Student: The target is serine--tRNA ligase from a Flavobacteriales bacterium, possibly just one domain: MGFIYSKEELMSRLSELRNKRDLIQKNRVEILKKYTRKTTQEKKEVEAGVQLYQLELQIEDVERRLEKLF

The starting design is a 78-residue minibinder: GGLYVARFEPGNIVYAIIKEDDGKYRLWMVQADKNNNVTWIDTDEVSDSPEELLEIAERIAKEIDPDAKLIDFKLPLQ

Predicted complex (target, then binder):
């Protein structure tokens, strides 16, 4: 982030990140229905895992910044 | 079961050890950017032993960050 962010902007970003996390978790449930080959299911699960890991880092960063404003 | 997954902290790389059709395992580095785009990087490390590939993954992780420590090792989709 290259800007000074207001409390409202940080809260909006946090909500956006949490929504992306929830969407990826929901799509993980659908992997077994969408793909039939086990190797493809395994690769899609790894991809979801790294995406969630990256989102968790971003969420923690925004949460830390919000703690400094409260 | 032909997939092993390892994570190290600090860092954002997941190490995937995937069994190939010939029964050997291959080590991949998997990473997501801030826009959630996923990249798979073939390390060209191949072994009959997934444990050997985990040791290689640890060496790579420590080359990137000497403080890296294994925090998760699991078989997804068992």
């Amino acid at each position: 982030m290259g800007f000074i962010y207001s409390k409202e902007e940080l809260m909006s970003r946090l909500s956006e990140l949490r929504n992306k996390r929830d969407l990826i978790q929901k799509n993980r449930v659908e992997i077994l229905k969408k793909y039939t080959r086990k190797t493809t299911q395994e690769k899609k699960e790894v991809e979801a895992g790294v995406q969630l890991y990256q989102l968790e880092l971003q969420i923690e960063d925004v949460e830390r910044r919000l703690e400094k404003l409260f | 079961g032909g997939l092993y997954v390892a994570r190290f902290e600090p860092g954002n790389i997941v190490y995937a050890i995937i069994k190939e059709d010939d029964g050997k395992y291959r080590l991949w580095m998997v990473q997501a950017d801030k826009n959630n785009n996923v990249t798979w990087i073939d390390t060209d490390e191949v072994s009959d032993s997934p444990e050997e590939l985990l040791e290689i993954a640890e060496r790579i992780a420590k080359e990137i960050d000497p403080d890296a420590k294994l925090i998760d090792f699991k078989l997804p989709l068992q």

How does it sit?

Tutor: Its strands lie across a target helix. Binder Leu3, Val14, Val30, Ala32, Val38 and Trp40 cover a patch around target Val46 and Val50, with polar contacts at the edges. Every structure and binding effect here is computed, not measured.

Student: Does the replacement N36T reduce binding?

Tutor: No, predicted binding increases. On the binder's fourth strand, Thr36 keeps asparagine's contacts with target Gln51 and Leu55, and also packs against and hydrogen-bonds to target Lys20, as does the backbone of binder Asn35 through a new hydrogen bond. Threonine probably suits the spot by combining a hydroxyl with a strand-friendly branched shape. This becomes the parent sequence.

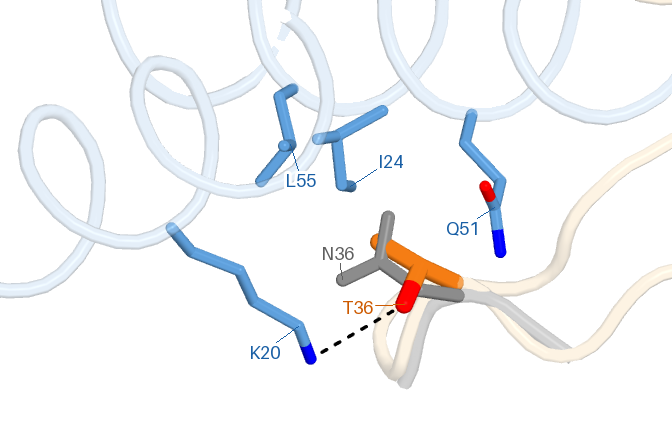
N36T beside target Lys20, Ile24, Gln51 and Leu55, with the old side chain gray, the new one orange and target residues blue. Each close-up shows one of several predicted models, with close polar atoms joined by dashes; a bond that most other predictions lack is treated as absent in the text.

Student: After R7P, T36N, D72E and K74S, does binding go down?

Tutor: Yes, it is predicted to fall. The binder shifts, Asn36 lets go of target Lys20, and Pro7 loses arginine's hold on target Tyr53. Proline may also disturb the first strand. Neither Glu72 nor Ser74 makes steady contact, and the parent stays.

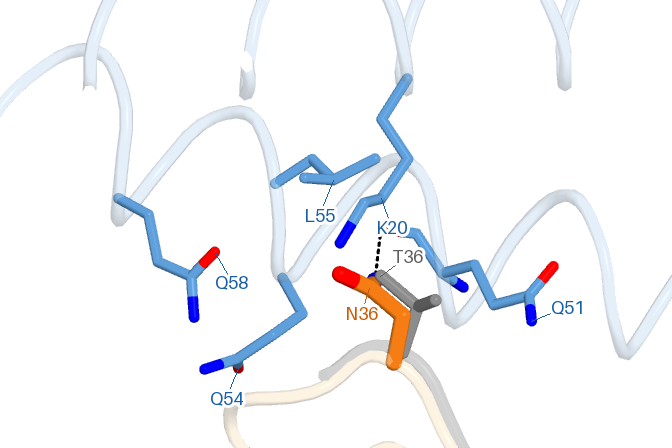
T36N with target Lys20, Gln51, Gln54, Leu55 and Gln58.

Student: Where does the variant with G1W, R7M, K34H and W40D stand against the parent sequence?

Tutor: Far behind in predicted binding. Binder Trp40 lies across target Lys43, Val46 and Glu47 and hydrogen-bonds to that glutamate. Aspartate gives this up and brings like charges together, and the binder shifts. That is a likely cause, though Met7 and His34 also lose contacts.

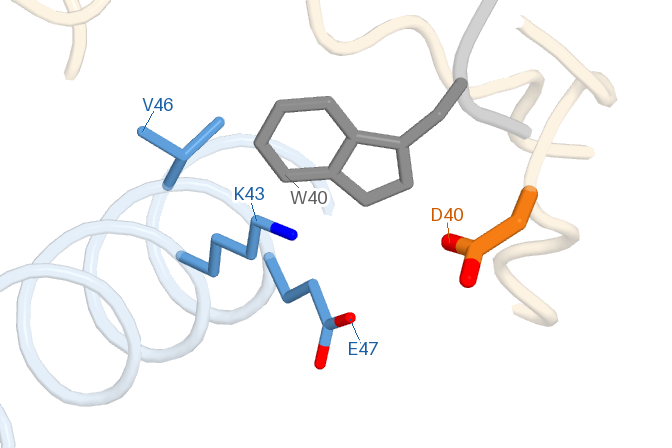
W40D with target Lys43, Val46 and Glu47.

Student: Do G2T, A32V, P76V and L77Y weaken binding?

Tutor: No, they strengthen it in the prediction. On the third strand, Val32 adds target Gln54 to alanine's contacts with Val50 and Gln51. Near the binder's ends, Thr2 meets target Lys38 and hydrogen-bonds to Glu42, Tyr77 rests on target Glu42 and Glu45, and Val76 grazes Glu45. Fuller coverage may explain the gain, and all four carry forward.

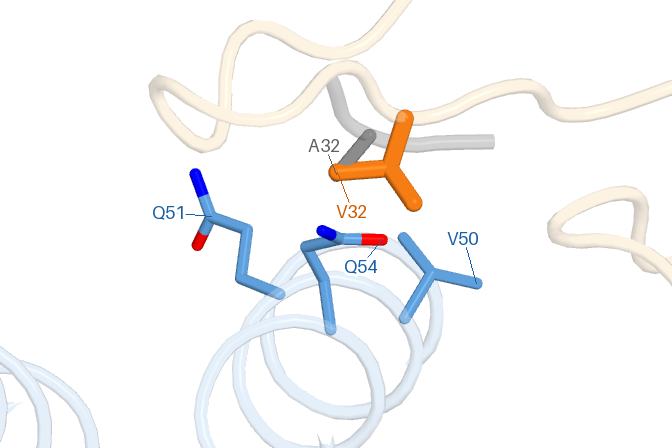
A32V with target Val50, Gln51 and Gln54.

Student: With V32A and T36N, does binding drop?

Tutor: Yes, the predicted drop is large. Ala32 no longer reaches target Gln54, and Asn36 loses target Lys20. Binder Thr2 and Asn12 lose contacts too, so the effect seems to spread along the interface.

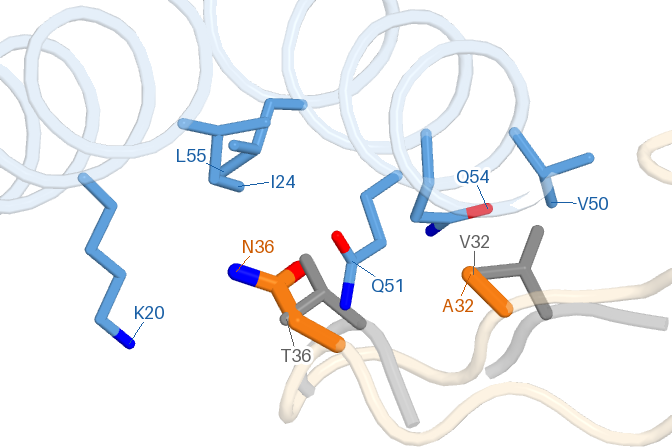
T36N and V32A with target Lys20, Ile24, Val50, Gln51, Gln54 and Leu55.

Student: How does V32Y compare with the parent?

Tutor: Its predicted binding is far weaker, and no reliable placement on the target emerges. Valine fits among target Val50, Gln51 and Gln54, where an aromatic ring is probably too bulky.

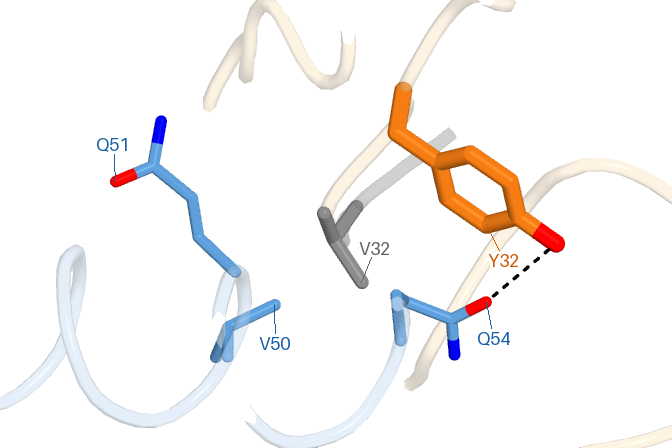
V32Y with target Val50, Gln51 and Gln54.

Student: Do V32I and K34H reduce binding?

Tutor: Yes, predicted binding declines. Ile32 touches the same target residues as valine, and His34 keeps the loop's backbone hydrogen bond to target Gln58. Target Gln54 trades its bond with binder Asn12 for one with the backbone of binder Asp33. Such similar contacts leave the decline unexplained.

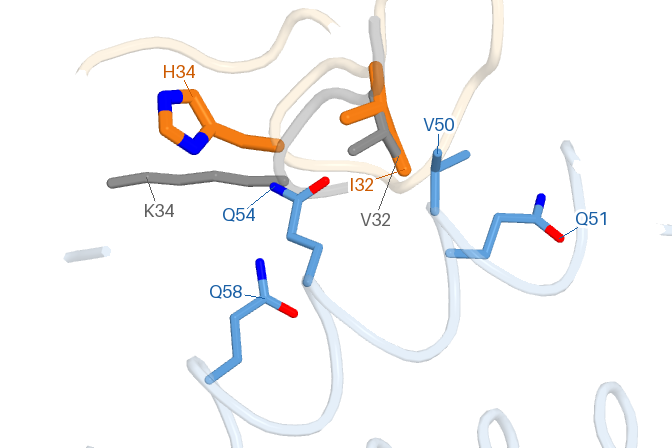
V32I and K34H with target Val50, Gln51, Gln54 and Gln58.

Student: After N12S, V14H, A16L and V30P, does binding fall?

Tutor: Yes, steeply in the prediction, and the binder's position becomes uncertain. In the parent, Val14, Ala16 and Val30 cover target Val46 and Val50, while Asn12 bonds to target Gln54. Polar histidine, larger leucine or a proline within a strand could each spoil that fit.

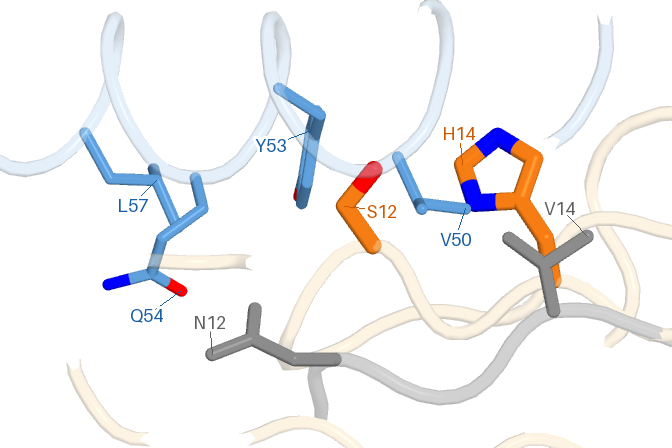
N12S and V14H, laid onto the parent's pose, with target Val50, Tyr53, Gln54 and Leu57.

Student: Where does R7M stand?

Tutor: Behind the parent in predicted binding. Methionine lies against target Tyr53 as arginine does, but binder Asn12 loses its bond to target Gln54. This edge may prefer a charged side chain, since touching the ring is apparently not enough.

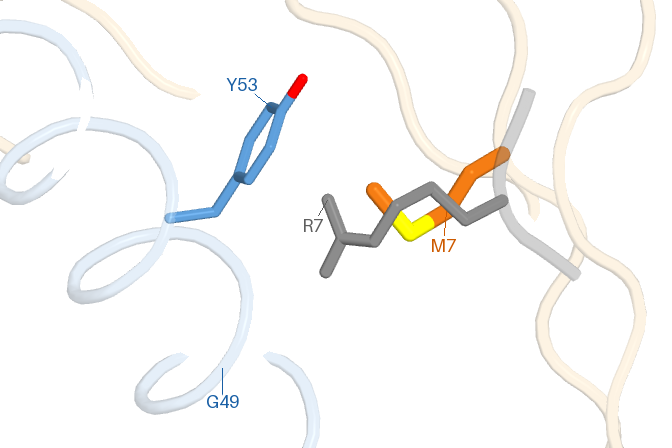
R7M with target Gly49 and Tyr53.

Student: Do L3F, V38A, Y77W and Q78W lower binding?

Tutor: Yes, predicted binding is much lower, with no dependable arrangement of the pair. Alanine may leave a gap where binder Val38 meets target Glu47, Val50 and Gln51. The larger aromatics could also crowd the region around target Glu42.

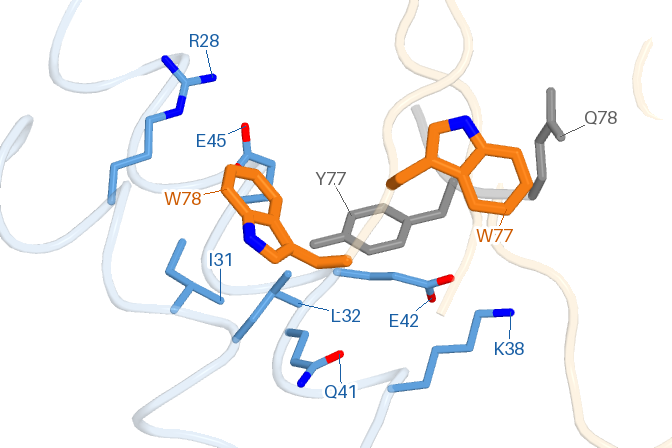
Q78W and Y77W, laid onto the parent's pose, with target Arg28, Ile31, Leu32, Lys38, Gln41, Glu42 and Glu45.

Student: With T36N alone, does binding go down?

Tutor: Yes, it is predicted to. Asn36 still touches target Lys20 and Leu55 but lacks the hydrogen bond to the lysine, which suggests that bond matters. The loss is smaller than with V32A included, so Val32 appears to contribute too.

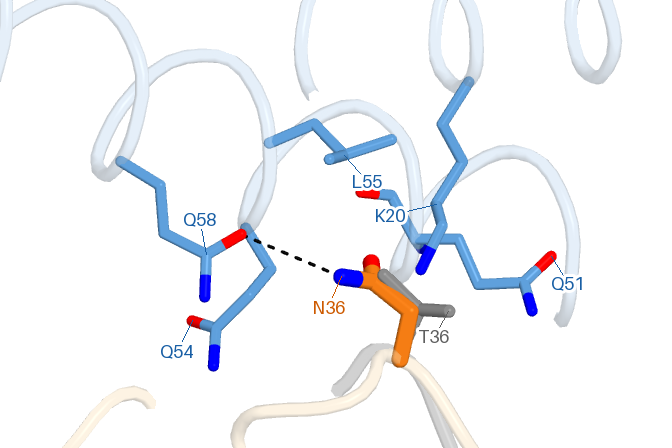
T36N with target Lys20, Gln51, Gln54, Leu55 and Gln58.

Student: Where do L3K, R7V, W40Y and Y77W leave the design?

Tutor: Far behind the parent in predicted binding, without a trustworthy pose. Lys3 puts charge where leucine meets target Val46, and Tyr40 offers a smaller ring than tryptophan. Positions 7 and 77 change as well, so the cause remains open.

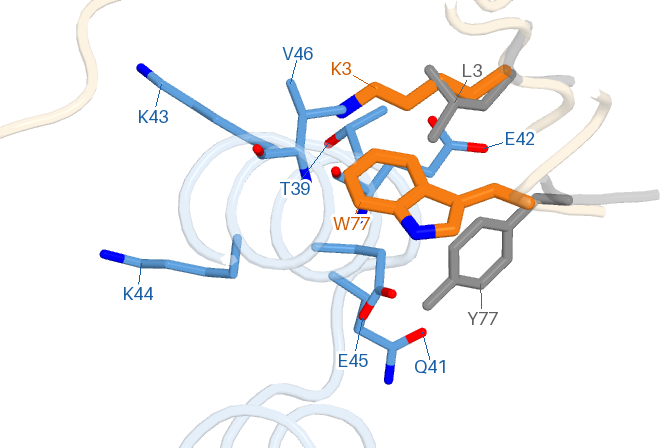
Y77W and L3K, laid onto the parent's pose, with target Thr39, Gln41, Glu42, Lys43, Lys44, Glu45 and Val46.

Student: Do L3F, A16G, V32Y and D33E reduce binding?

Tutor: Yes, greatly in the prediction, and again the binder cannot be placed with confidence. Gly16 removes a side chain that touches target Val46, but V32Y alone has this effect, so we learn little about the others.

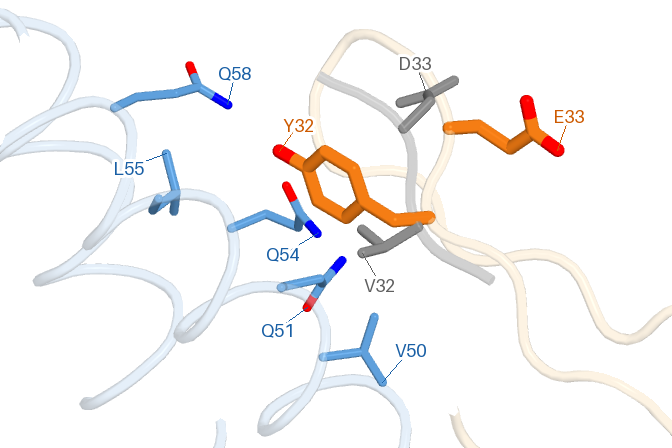
V32Y and D33E with target Val50, Gln51, Gln54, Leu55 and Gln58.

Student: After L3R, N12I, V32I and Q78S, does binding decline?

Tutor: Yes, it is expected to weaken. Arg3 forms salt bridges with target Glu42 and Glu45, and Ser78 hydrogen-bonds to target Lys38. However, position 3 leaves target Val46, Ile12 loses target Gln54, and binder Val30 and Val38 lose target Val50. Exposed polar contacts apparently cannot make up for these losses.

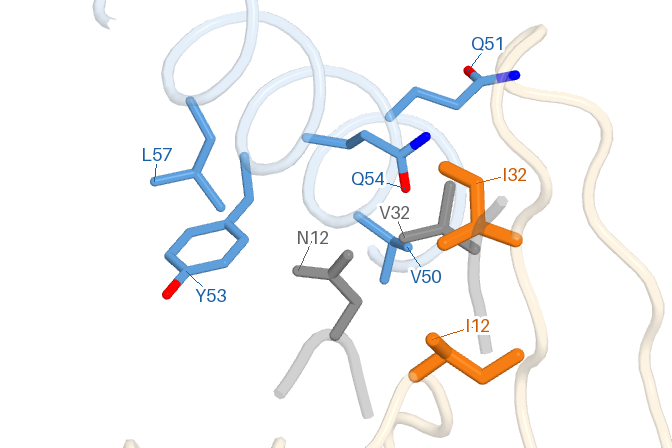
V32I and N12I with target Val50, Gln51, Tyr53, Gln54 and Leu57.

Student: How does E9S compare with the parent sequence?

Tutor: It trails in predicted binding. Glu9, on the binder's first strand, hydrogen-bonds to target Tyr53. Serine makes no lasting contact, probably because it is too short.

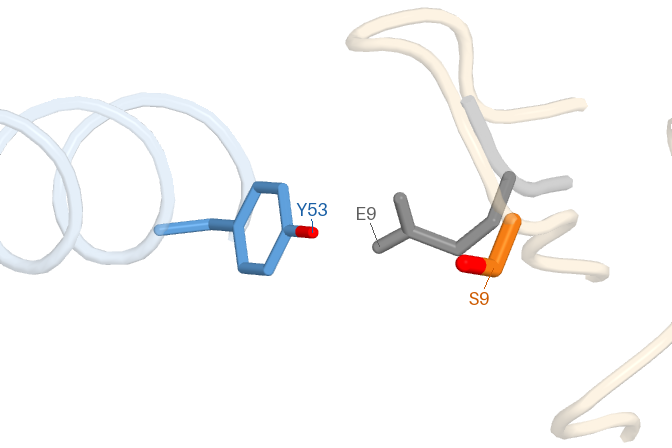
E9S with target Tyr53.

Student: Do R7K and I60K reduce binding?

Tutor: No, predicted binding rises, and both are kept. Lys7 gives up arginine's contact with target Tyr53, and Lys60, on the binder's helix, has no steady target contact. Elsewhere, binder Leu3 gains target Lys43 and binder Val76 settles against target Glu42 and Glu45. The effect may be indirect, and neither replacement can be credited alone.

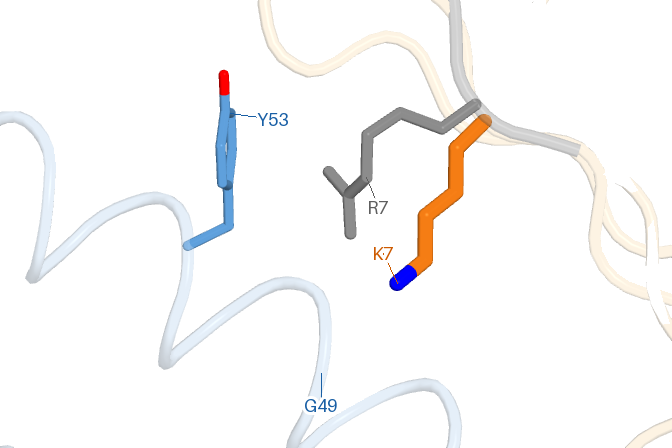
R7K with target Gly49 and Tyr53.

Student: Which design is best overall?

Tutor: This one, with a confidently modelled interface and far stronger predicted binding than the start: GTLYVAKFEPGNIVYAIIKEDDGKYRLWMVQVDKNTNVTWIDTDEVSDSPEELLEIAERKAKEIDPDAKLIDFKLVYQ

It carries G2T, R7K, A32V, N36T, I60K, P76V and L77Y.

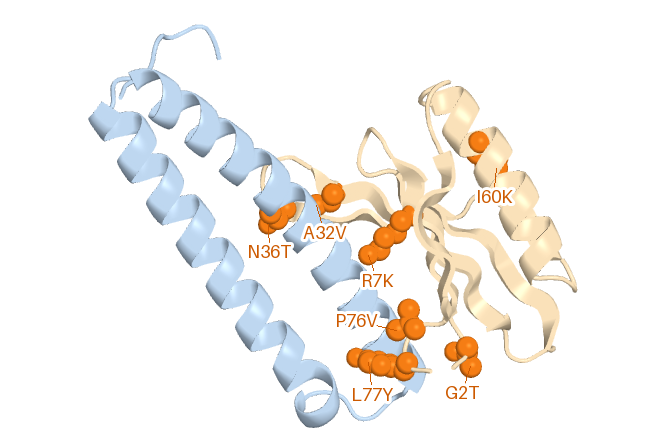
The final complex, with the target pale blue, the binder pale orange and side chains that differ from the start as orange spheres.

Student: What does this target want from a binder?

Tutor: The predictions favor a close-fitting nonpolar face over target Val46 and Val50: leucine at binder position 3, valines at 14, 30, 32 and 38, and tryptophan at 40. Around it, they favor Thr36 bonding to target Lys20 and Glu9 reaching target Tyr53, the preferences best supported by single replacements. Thr2, Val76 and Tyr77 extend the interface around target Glu42 and Glu45, though their evidence comes as a group.

They disfavor tyrosine at binder position 32, asparagine at 36, serine at 9 and methionine at 7. Less certainly, they argue against prolines in the contacting strands, an acid facing target Glu47, and salt bridges gained at the expense of central packing.